Edits to a minibinder against an FMN-binding protein

The binder covers a surface of the FMN-binding protein from Paraclostridium bifermentans where a strand and its adjoining loop lie beside a helix. Every statement about binding comes from a computed assessment of a modelled interface, so neither structures nor outcomes are measured.

Target sequence: MLTDINGSLDKYKFKDGTYTGVAYGYGPGLTVEIKVNENKVSDIKIVKHNEEGKKHYQRPMAMIPNEIIKNQSLEVDAVSGATYTSNGIVNAVKEALQQAIIK

Starting binder, 82 residues: MEELAKELIEKYKDYFKYPFEFPANFSEEERKQEEKDAKIGWKQIRKAVKGLSEEEQGEVMAIISFKLVKRGREIEEEIKNQ

The predicted pose of the binder on its target:
Amino acid sequence: MLTDINGSLDKYKFKDGTYTGVAYGYGPGLTVEIKVNENKVSDIKIVKHNEEGKKHYQRPMAMIPNEIIKNQSLEVDAVSGATYTSNGIVNAVKEALQQAIIK
Amino acid sequence: MEELAKELIEKYKDYFKYPFEFPANFSEEERKQEEKDAKIGWKQIRKAVKGLSEEEQGEVMAIISFKLVKRGREIEEEIKNQ
């Protein structure tokens, strides 16, 4: 990848907009739509996925977006019992932010 | 893990042929076929990496996904600039 976005988001410059990011979680094609406003991620929605075990993936899908937005950081704790899905959501947001990077 | 990801992409590239092209006239049926092929490709890759630790499997699958998505976005951008 051209830029590895990690940790606190305030050290990067992003173009405002709406972006779609895709990553592998428990399965392929975990897809988020994010909104960037004034260099902050203001919204994250999971719009498509192939995760299995609804009881397991519902928690990270509810929790991880909120933690990223609250902390403006990709350093979030994985939800116990749902590490793959948690990491997938973070990586999908990262992939979306790669498109927003101002170079 | 980067080299293993590259090897697996090259080995199974025929399952992902159309994600690296963007024909202007892709029908809904052609898109469904591409999704079906990609599911098979991912299944093959998952089998190929089962000998690795779970952490290594997660890492290599994430890298493969990033590389495939990046290539697809580059093709879309090239098409836009025509």
């Amino acid at each position: 990848m051209l830029t590895d976005i990690n940790g606190s988001l305030d050290k990067y410059k992003f173009k405002d907009g709406t972006y779609t990011g895709v990553a592998y979680g428990y399965g392929p094609g975990l897809t988020v739509e994010i909104k960037v406003n004034e260099n902050k991620v203001s919204d994250i929605k999971i719009v498509k996925h192939n995760e299995e075990g609804k009881k397991h993936y519902q928690r990270p899908m509810a929790m991880i977006p909120n933690e990223i937005i609250k902390n403006q950081s990709l350093e979030v704790d994985a939800v116990s019992g749902a590490t793959y899905t948690s990491n997938g959501i973070v990586n999908a947001v990262k992939e979306a932010l790669q498109q927003a990077i101002i170079k | 893990m980067e080299e293993l990801a590259k090897e697996l992409i090259e080995k199974y590239k025929d399952y992902f042929k159309y994600p690296f092209e963007f024909p202007a006239n892709f029908s809904e049926e052609e898109r469904k076929q591409e999704e079906k092929d990609a599911k098979i490709g991912w299944k093959q890759i998952r089998k190929a990496v089962k000998g690795l630790s779970e952490e290594e499997q997660g890492e290599v699958m994430a890298i493969i996904s990033f590389k495939l998505v990046k290539r697809g976005r580059e093709i879309e951008e090239e098409i836009k600039n025509q």

Residues belong to the binder unless marked as the target's. Initially, Trp42 in helix 2 rests against target Tyr24 and Pro28, while helix 3 supplies the other main contacts. Each variant is made from, and compared with, the best design so far, called the current lead.

1. A62L+F66Q+R73Q is predicted to weaken binding greatly. In the starting design, Ala62 grazes target Tyr24 and Asn91, and Phe66 lies against target Glu95. Arg73 forms a salt bridge with that glutamate and hydrogen bonds to target Gln99 and the Thr20 backbone. Glutamine lacks arginine's charge, but the variant has no reliable pose to show which edit matters.

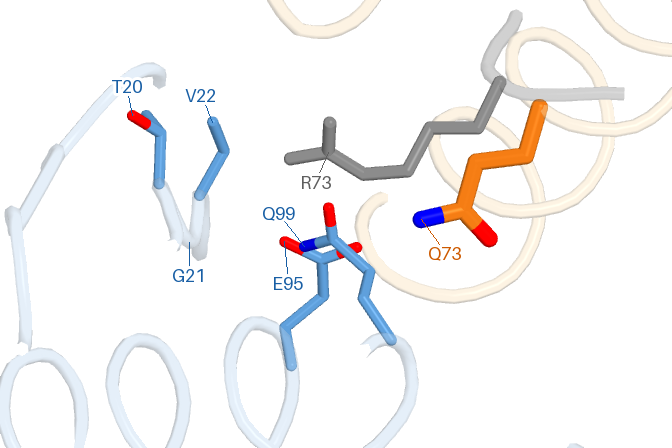
R73Q overlaid on the earlier pose near target Thr20, Glu95 and Gln99, with the old side chain gray, the new one orange and target residues blue. Here and below, any dashes link polar atoms that lie close in one sampled model; some don't hold up in repeat predictions, and the text doesn't count them.

2. E35K+M61E+A62V+F66A is expected to hurt. Glu35 has no persistent contact to lose, whereas Met61 packs against target Tyr24. Glutamate puts a charge in that methionine's place and alanine removes the ring at 66, plausibly costing nonpolar contact, though the complex cannot be modelled with confidence.

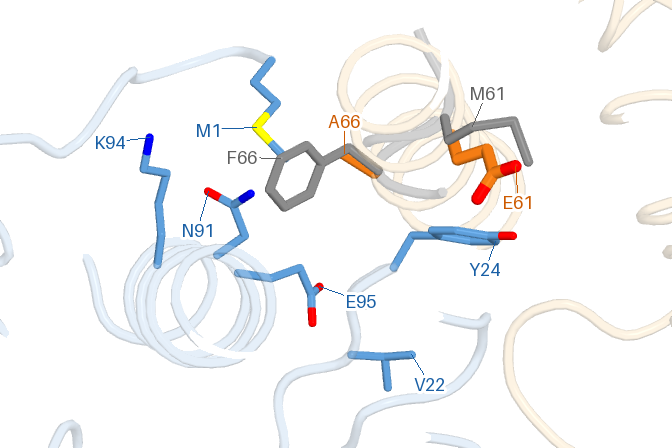
F66A and M61E overlaid on the earlier pose near target Tyr24 and Glu95.

3. With S65A+F66H+K70S, the modelled interaction gets much weaker. Ser65, which lies against target Tyr24, loses its hydroxyl, and the ring facing target Glu95 becomes more polar. Lys70 has no stable partner in the current lead. The variant's placement is uncertain, so the cause remains open.

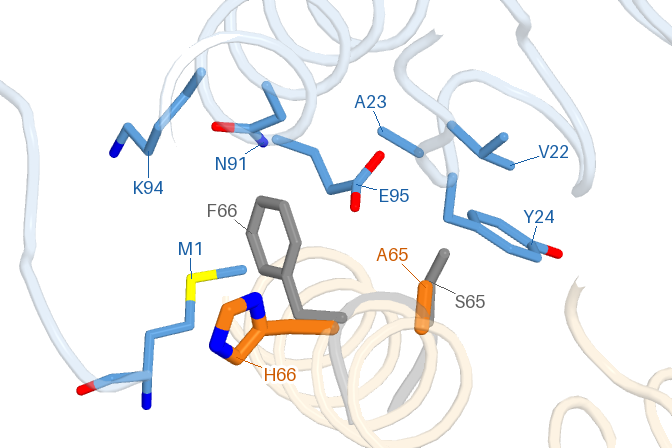
F66H and S65A overlaid on the earlier pose near target Tyr24 and Glu95.

4. R46Q+M61Q+R73N is predicted to be strongly deleterious. Arg46 only brushes target Tyr24, but Met61 packs against it and now becomes polar. Asparagine at 73 is uncharged and probably too short to reach arginine's partners. No dependable pose emerges to test either explanation.

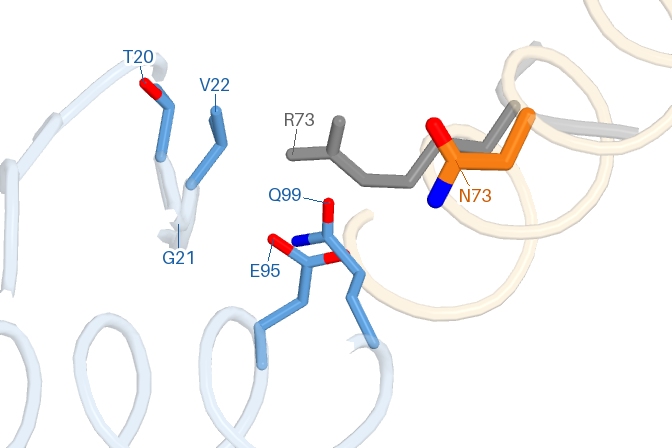
R73N overlaid on the earlier pose near target Thr20, Glu95 and Gln99.

5. A large loss of binding is predicted for R46L+E54Y+V69F+R73S. Arg46 and Glu54 make only glancing contacts, with target Tyr24 and Tyr84 respectively. Val69 sits against target Val22 and Glu95, where phenylalanine may be too bulky, and serine cannot keep the salt bridge at 73. The binding position is again unresolved.

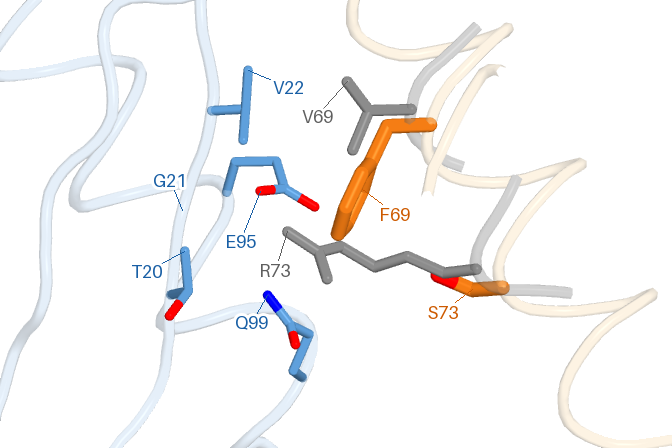
R73S and V69F overlaid on the earlier pose near target Val22 and Glu95.

6. S65D+F66R+V69I is expected to hurt badly. All three edits change the face of helix 3 that meets target Val22, Tyr24 and Glu95. Burying aspartate against the tyrosine could be costly, and arginine near the glutamate evidently does not rescue the combination, which yields no trustworthy pose.

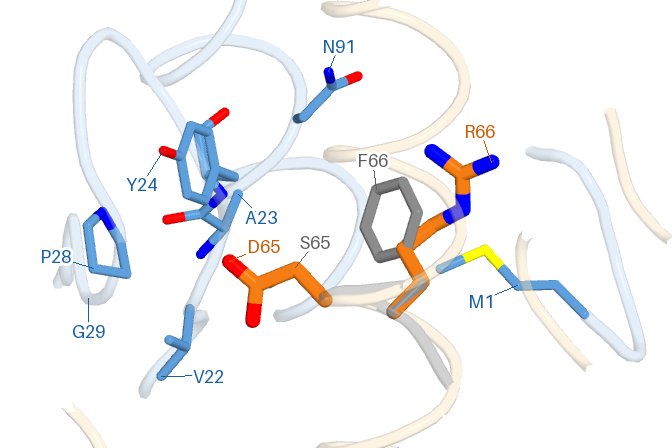
S65D and F66R overlaid on the earlier pose near target Val22, Tyr24 and Asn91.

7. R73Y is predicted to be neutral, and the starting design remains the current lead. Tyrosine keeps the hydrogen bond to target Gln99 but loses the Glu95 salt bridge and the Thr20 backbone bond. The binder shifts, bringing Phe16 onto target Tyr24 and Glu35 to target Asn50, while Trp42 leaves target Pro28 and Met61 leaves target Tyr24. These exchanges may offset one another, so losing the charge at 73 need not explain the earlier declines.

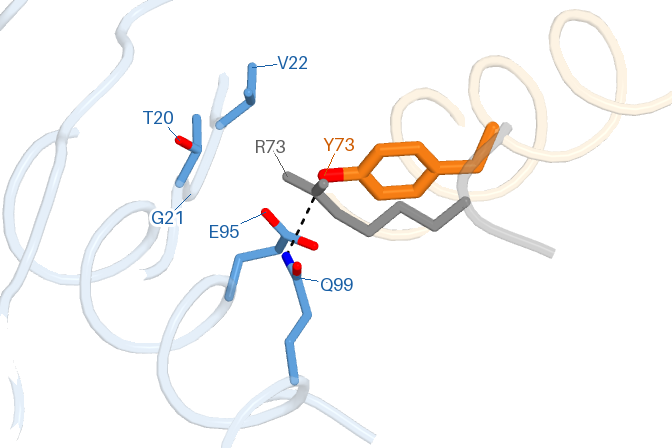
R73Y with target Thr20, Glu95 and Gln99.

8. Q57G is predicted to strengthen binding greatly and becomes the current lead. Neither side of this exchange in helix 3 touches the target consistently, but the pose moves. Phe16 gains target Tyr24, Glu35 hydrogen bonds to target Asn50, and Ala38 replaces Trp42 against target Pro28. Met61 loses its packing on target Tyr24, as does Arg73 on target Gln99. Removing a side chain may let the binder settle differently, although variant 7 shares several of these changes, so they do not fully explain the gain.

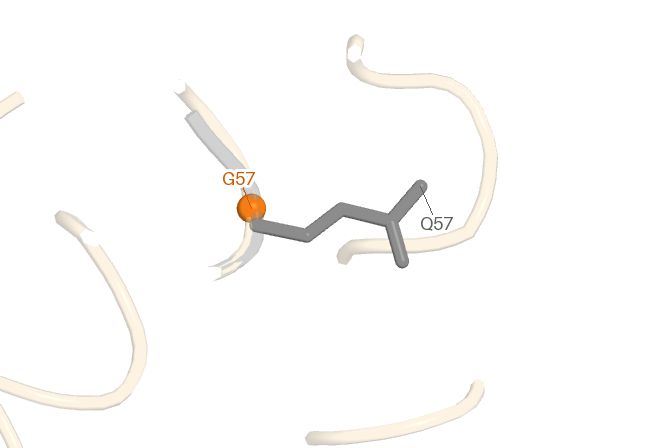
Q57G with the old binder overlaid on the new pose and no target residue close enough to draw.

9. The modelled interaction gets far weaker with A38S+K39E+R46L+F66K. In the current lead, Arg46 hydrogen bonds to target Tyr26, including its backbone. Leucine cannot, and retains only the packing on target Tyr84. Ser38 scarcely reaches target Pro28, Glu39 loses target Asn50, and Lys66 gives up phenylalanine's contacts with target Asn91, Lys94 and Glu95. Glu35 also loses its bond to target Asn50. New Phe20 packing on target Tyr24 and Gly29 apparently cannot compensate.

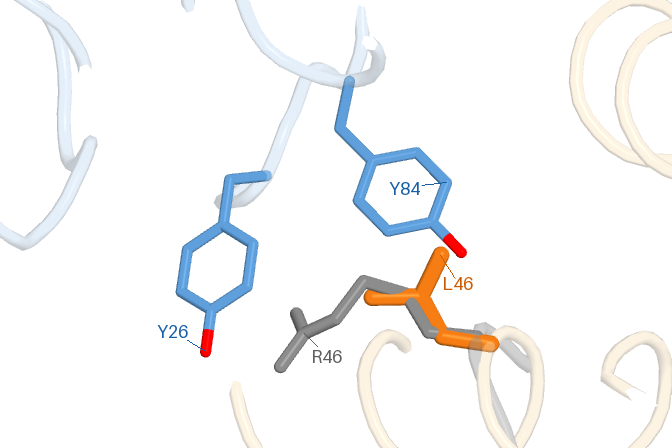
R46L with target Tyr26 and Tyr84.

10. K39E+E54D+K70I+R73Q is predicted to be very harmful. Charge is reversed beside target Pro28 and Asn50, the side chain that hydrogen bonds to target Thr83 is shortened at 54, and the salt bridge to target Glu95 becomes impossible. Lys70 has no lasting contact to forfeit. Without a credible pose, these effects cannot be separated.

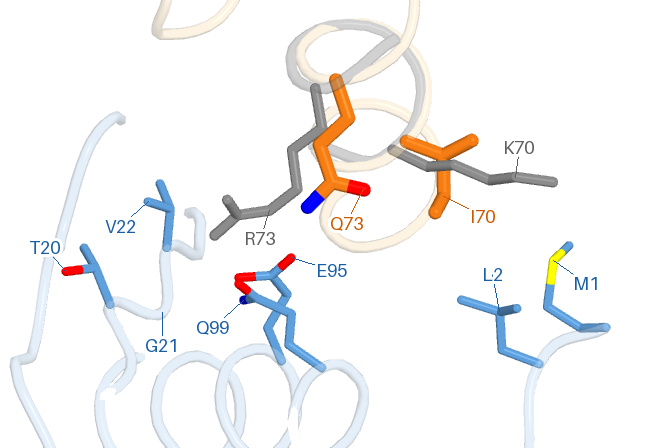
R73Q and K70I overlaid on the earlier pose near target Leu2, Thr20 and Glu95.

11. E34L+I75L+E76A is expected to help, and all three edits carry forward. None of these helical positions holds a steady target contact before or after. Elsewhere, Glu21 gains a hydrogen bond to target Tyr24, and Lys39 one to target Asn50. Leucine and alanine suit helices and two negative charges disappear, so an indirect effect is plausible, but no edit can be singled out.

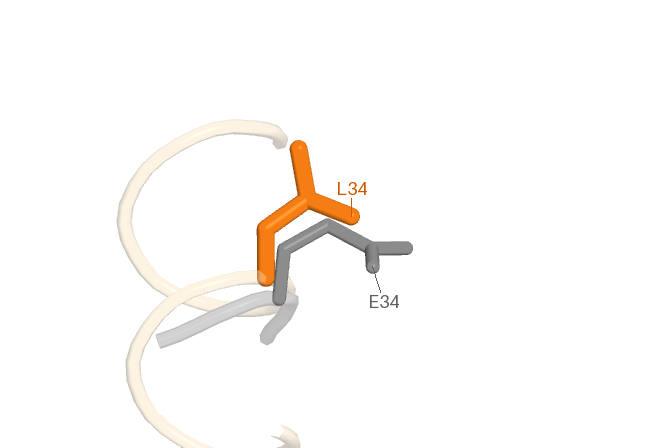
E34L, with no target residue close enough to draw.

12. F16Q+A62Y+S65N+F66P is predicted to weaken binding sharply. Gln16 loses the ring packing on target Tyr24, and Tyr62 merely skims target Lys94. Pro66 abandons target Asn91, Lys94 and Glu95 and may distort helix 3. Asn65 preserves serine's packing and backbone hydrogen bond at target Tyr24. The binder's loop also rearranges, with Glu21 losing target Val22 and Tyr24 while Tyr18 reaches target Lys48.

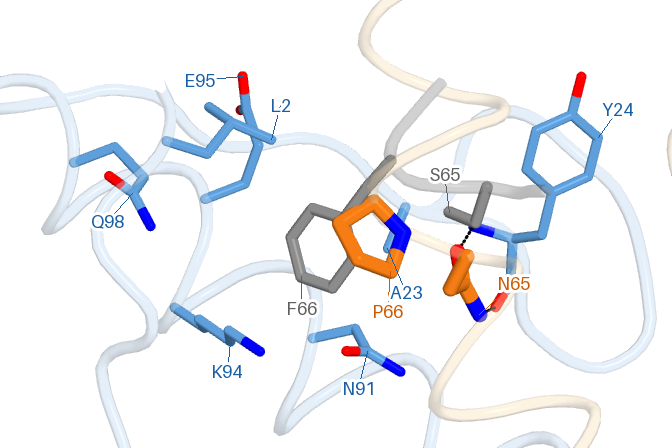
S65N and F66P with target Tyr24, Asn91, Lys94 and Glu95.

13. F66V alone is predicted to be deleterious. Valine only grazes target Leu2, leaving behind phenylalanine's packing on target Asn91, Lys94 and Glu95. Arg46 loses a hydrogen bond to target Tyr26, while Arg73 gains one to target Gln99. The short, branched side chain probably covers less surface and suits the helix less well.

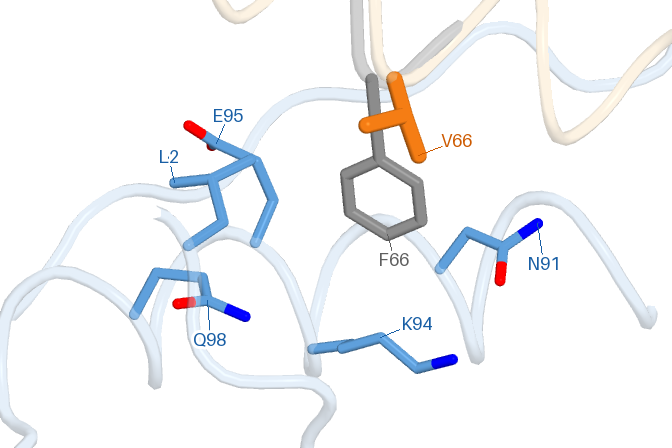
F66V with target Leu2, Asn91, Lys94 and Glu95.

14. E21P+N25S+A62S+F66Q is predicted to be beneficial and becomes the current lead. Pro21 keeps the packing on target Val22 but drops the hydrogen bond to target Tyr24. Neighbouring Phe20 gains packing on both, plus a backbone hydrogen bond to the tyrosine, perhaps because proline stiffens the loop. Ser62 adds a hydrogen bond to target Asn91, and position 25 stays out of contact. Gln66 hardly touches target Lys94, Phe22 leaves target Val22, and Arg46 loses some contact with target Tyr26 and Tyr84. The ring at 66 is thus dispensable in this combination, possibly because the gains outweigh its loss.

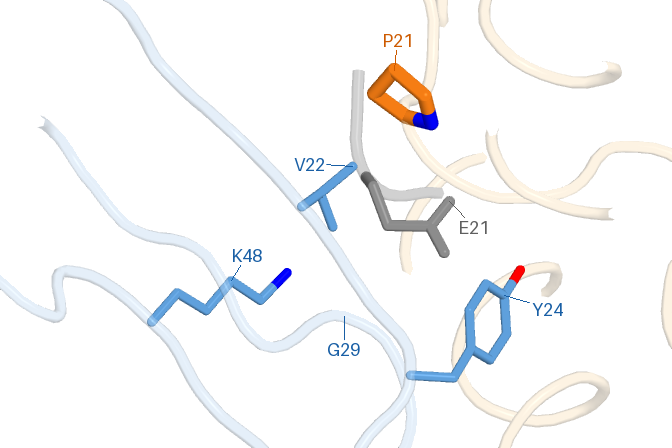
E21P with target Val22, Tyr24, Gly29 and Lys48.

15. P19L+F20H+R46Y+M61E is expected to hurt severely. Leu19, like proline, only brushes target Tyr24. His20 keeps target Pro28 and Gly29 but loses target Val22 and Tyr24. Tyr46 trades target Tyr26 for Tyr84 and the Gly25 backbone, and Glu61 largely loses methionine's packing on target Tyr84. Trp42 and Lys39 also shed contacts. More polar side chains at 20 and 61 may suit these aromatic surfaces poorly, though neither is tested alone.

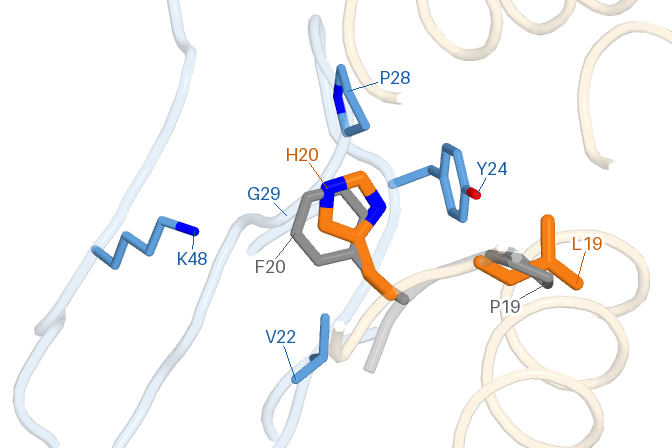
F20H and P19L with target Val22, Tyr24, Pro28 and Gly29.

16. K39L is predicted to be harmless but offers no gain, so it is not kept. Leucine packs against target Pro28 and Asn50 as lysine does, without the hydrogen bond to the asparagine. Packing by the carbon chain appears sufficient here.

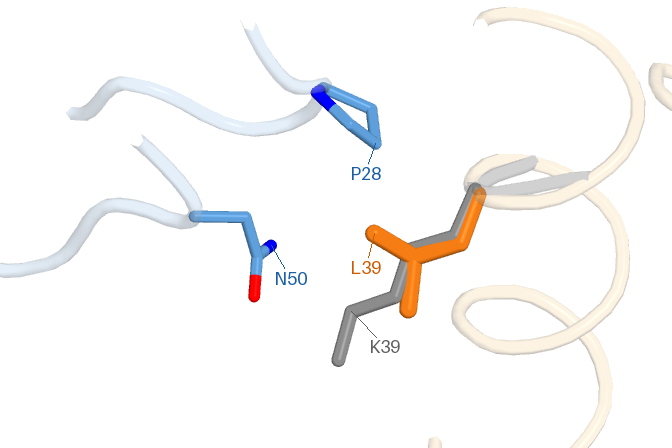
K39L with target Pro28 and Asn50.

The best design overall is variant 14, which carries E21P+N25S+E34L+Q57G+A62S+F66Q+I75L+E76A. It has a confidently modelled interface and is predicted to bind far more strongly than the start.

Final binder: MEELAKELIEKYKDYFKYPFPFPASFSEEERKQLEKDAKIGWKQIRKAVKGLSEEEGGEVMSIISQKLVKRGRELAEEIKNQ

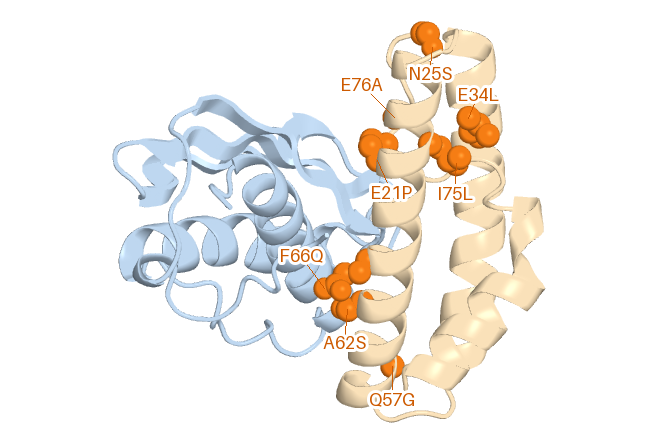
The final complex, with the target pale blue, the binder pale orange and side chains that differ from the start as orange spheres.

The predictions favor a binder that surrounds target Val22, Tyr24 and Pro28 with nonpolar side chains: aromatic rings at 16, 20 and 42, supported by Pro21, Ala38, Leu68 and Val69. Trp42, Arg46 and Ser65 hydrogen bond to the target backbone from Tyr24 to Tyr26, and Met61 covers target Tyr84. Around this centre, polar side chains pair Glu35 with target Lys48 and Asn50, Glu54 with target Thr83, Ser62 with target Asn91, and Arg73 with target Glu95. Most of these preferences are inferred from contacts and combined edits.

Single edits give firmer evidence: the predictions strongly favor glycine over glutamine at 57, tolerate leucine at 39 and, in the starting design, accept tyrosine at 73. They disfavor valine at 66, although glutamine is accommodated alongside other edits. Also best avoided are combinations that put acidic residues at 39, 61 or 65, remove phenylalanine at 16 or 20, replace Arg46, or place proline within helix 3.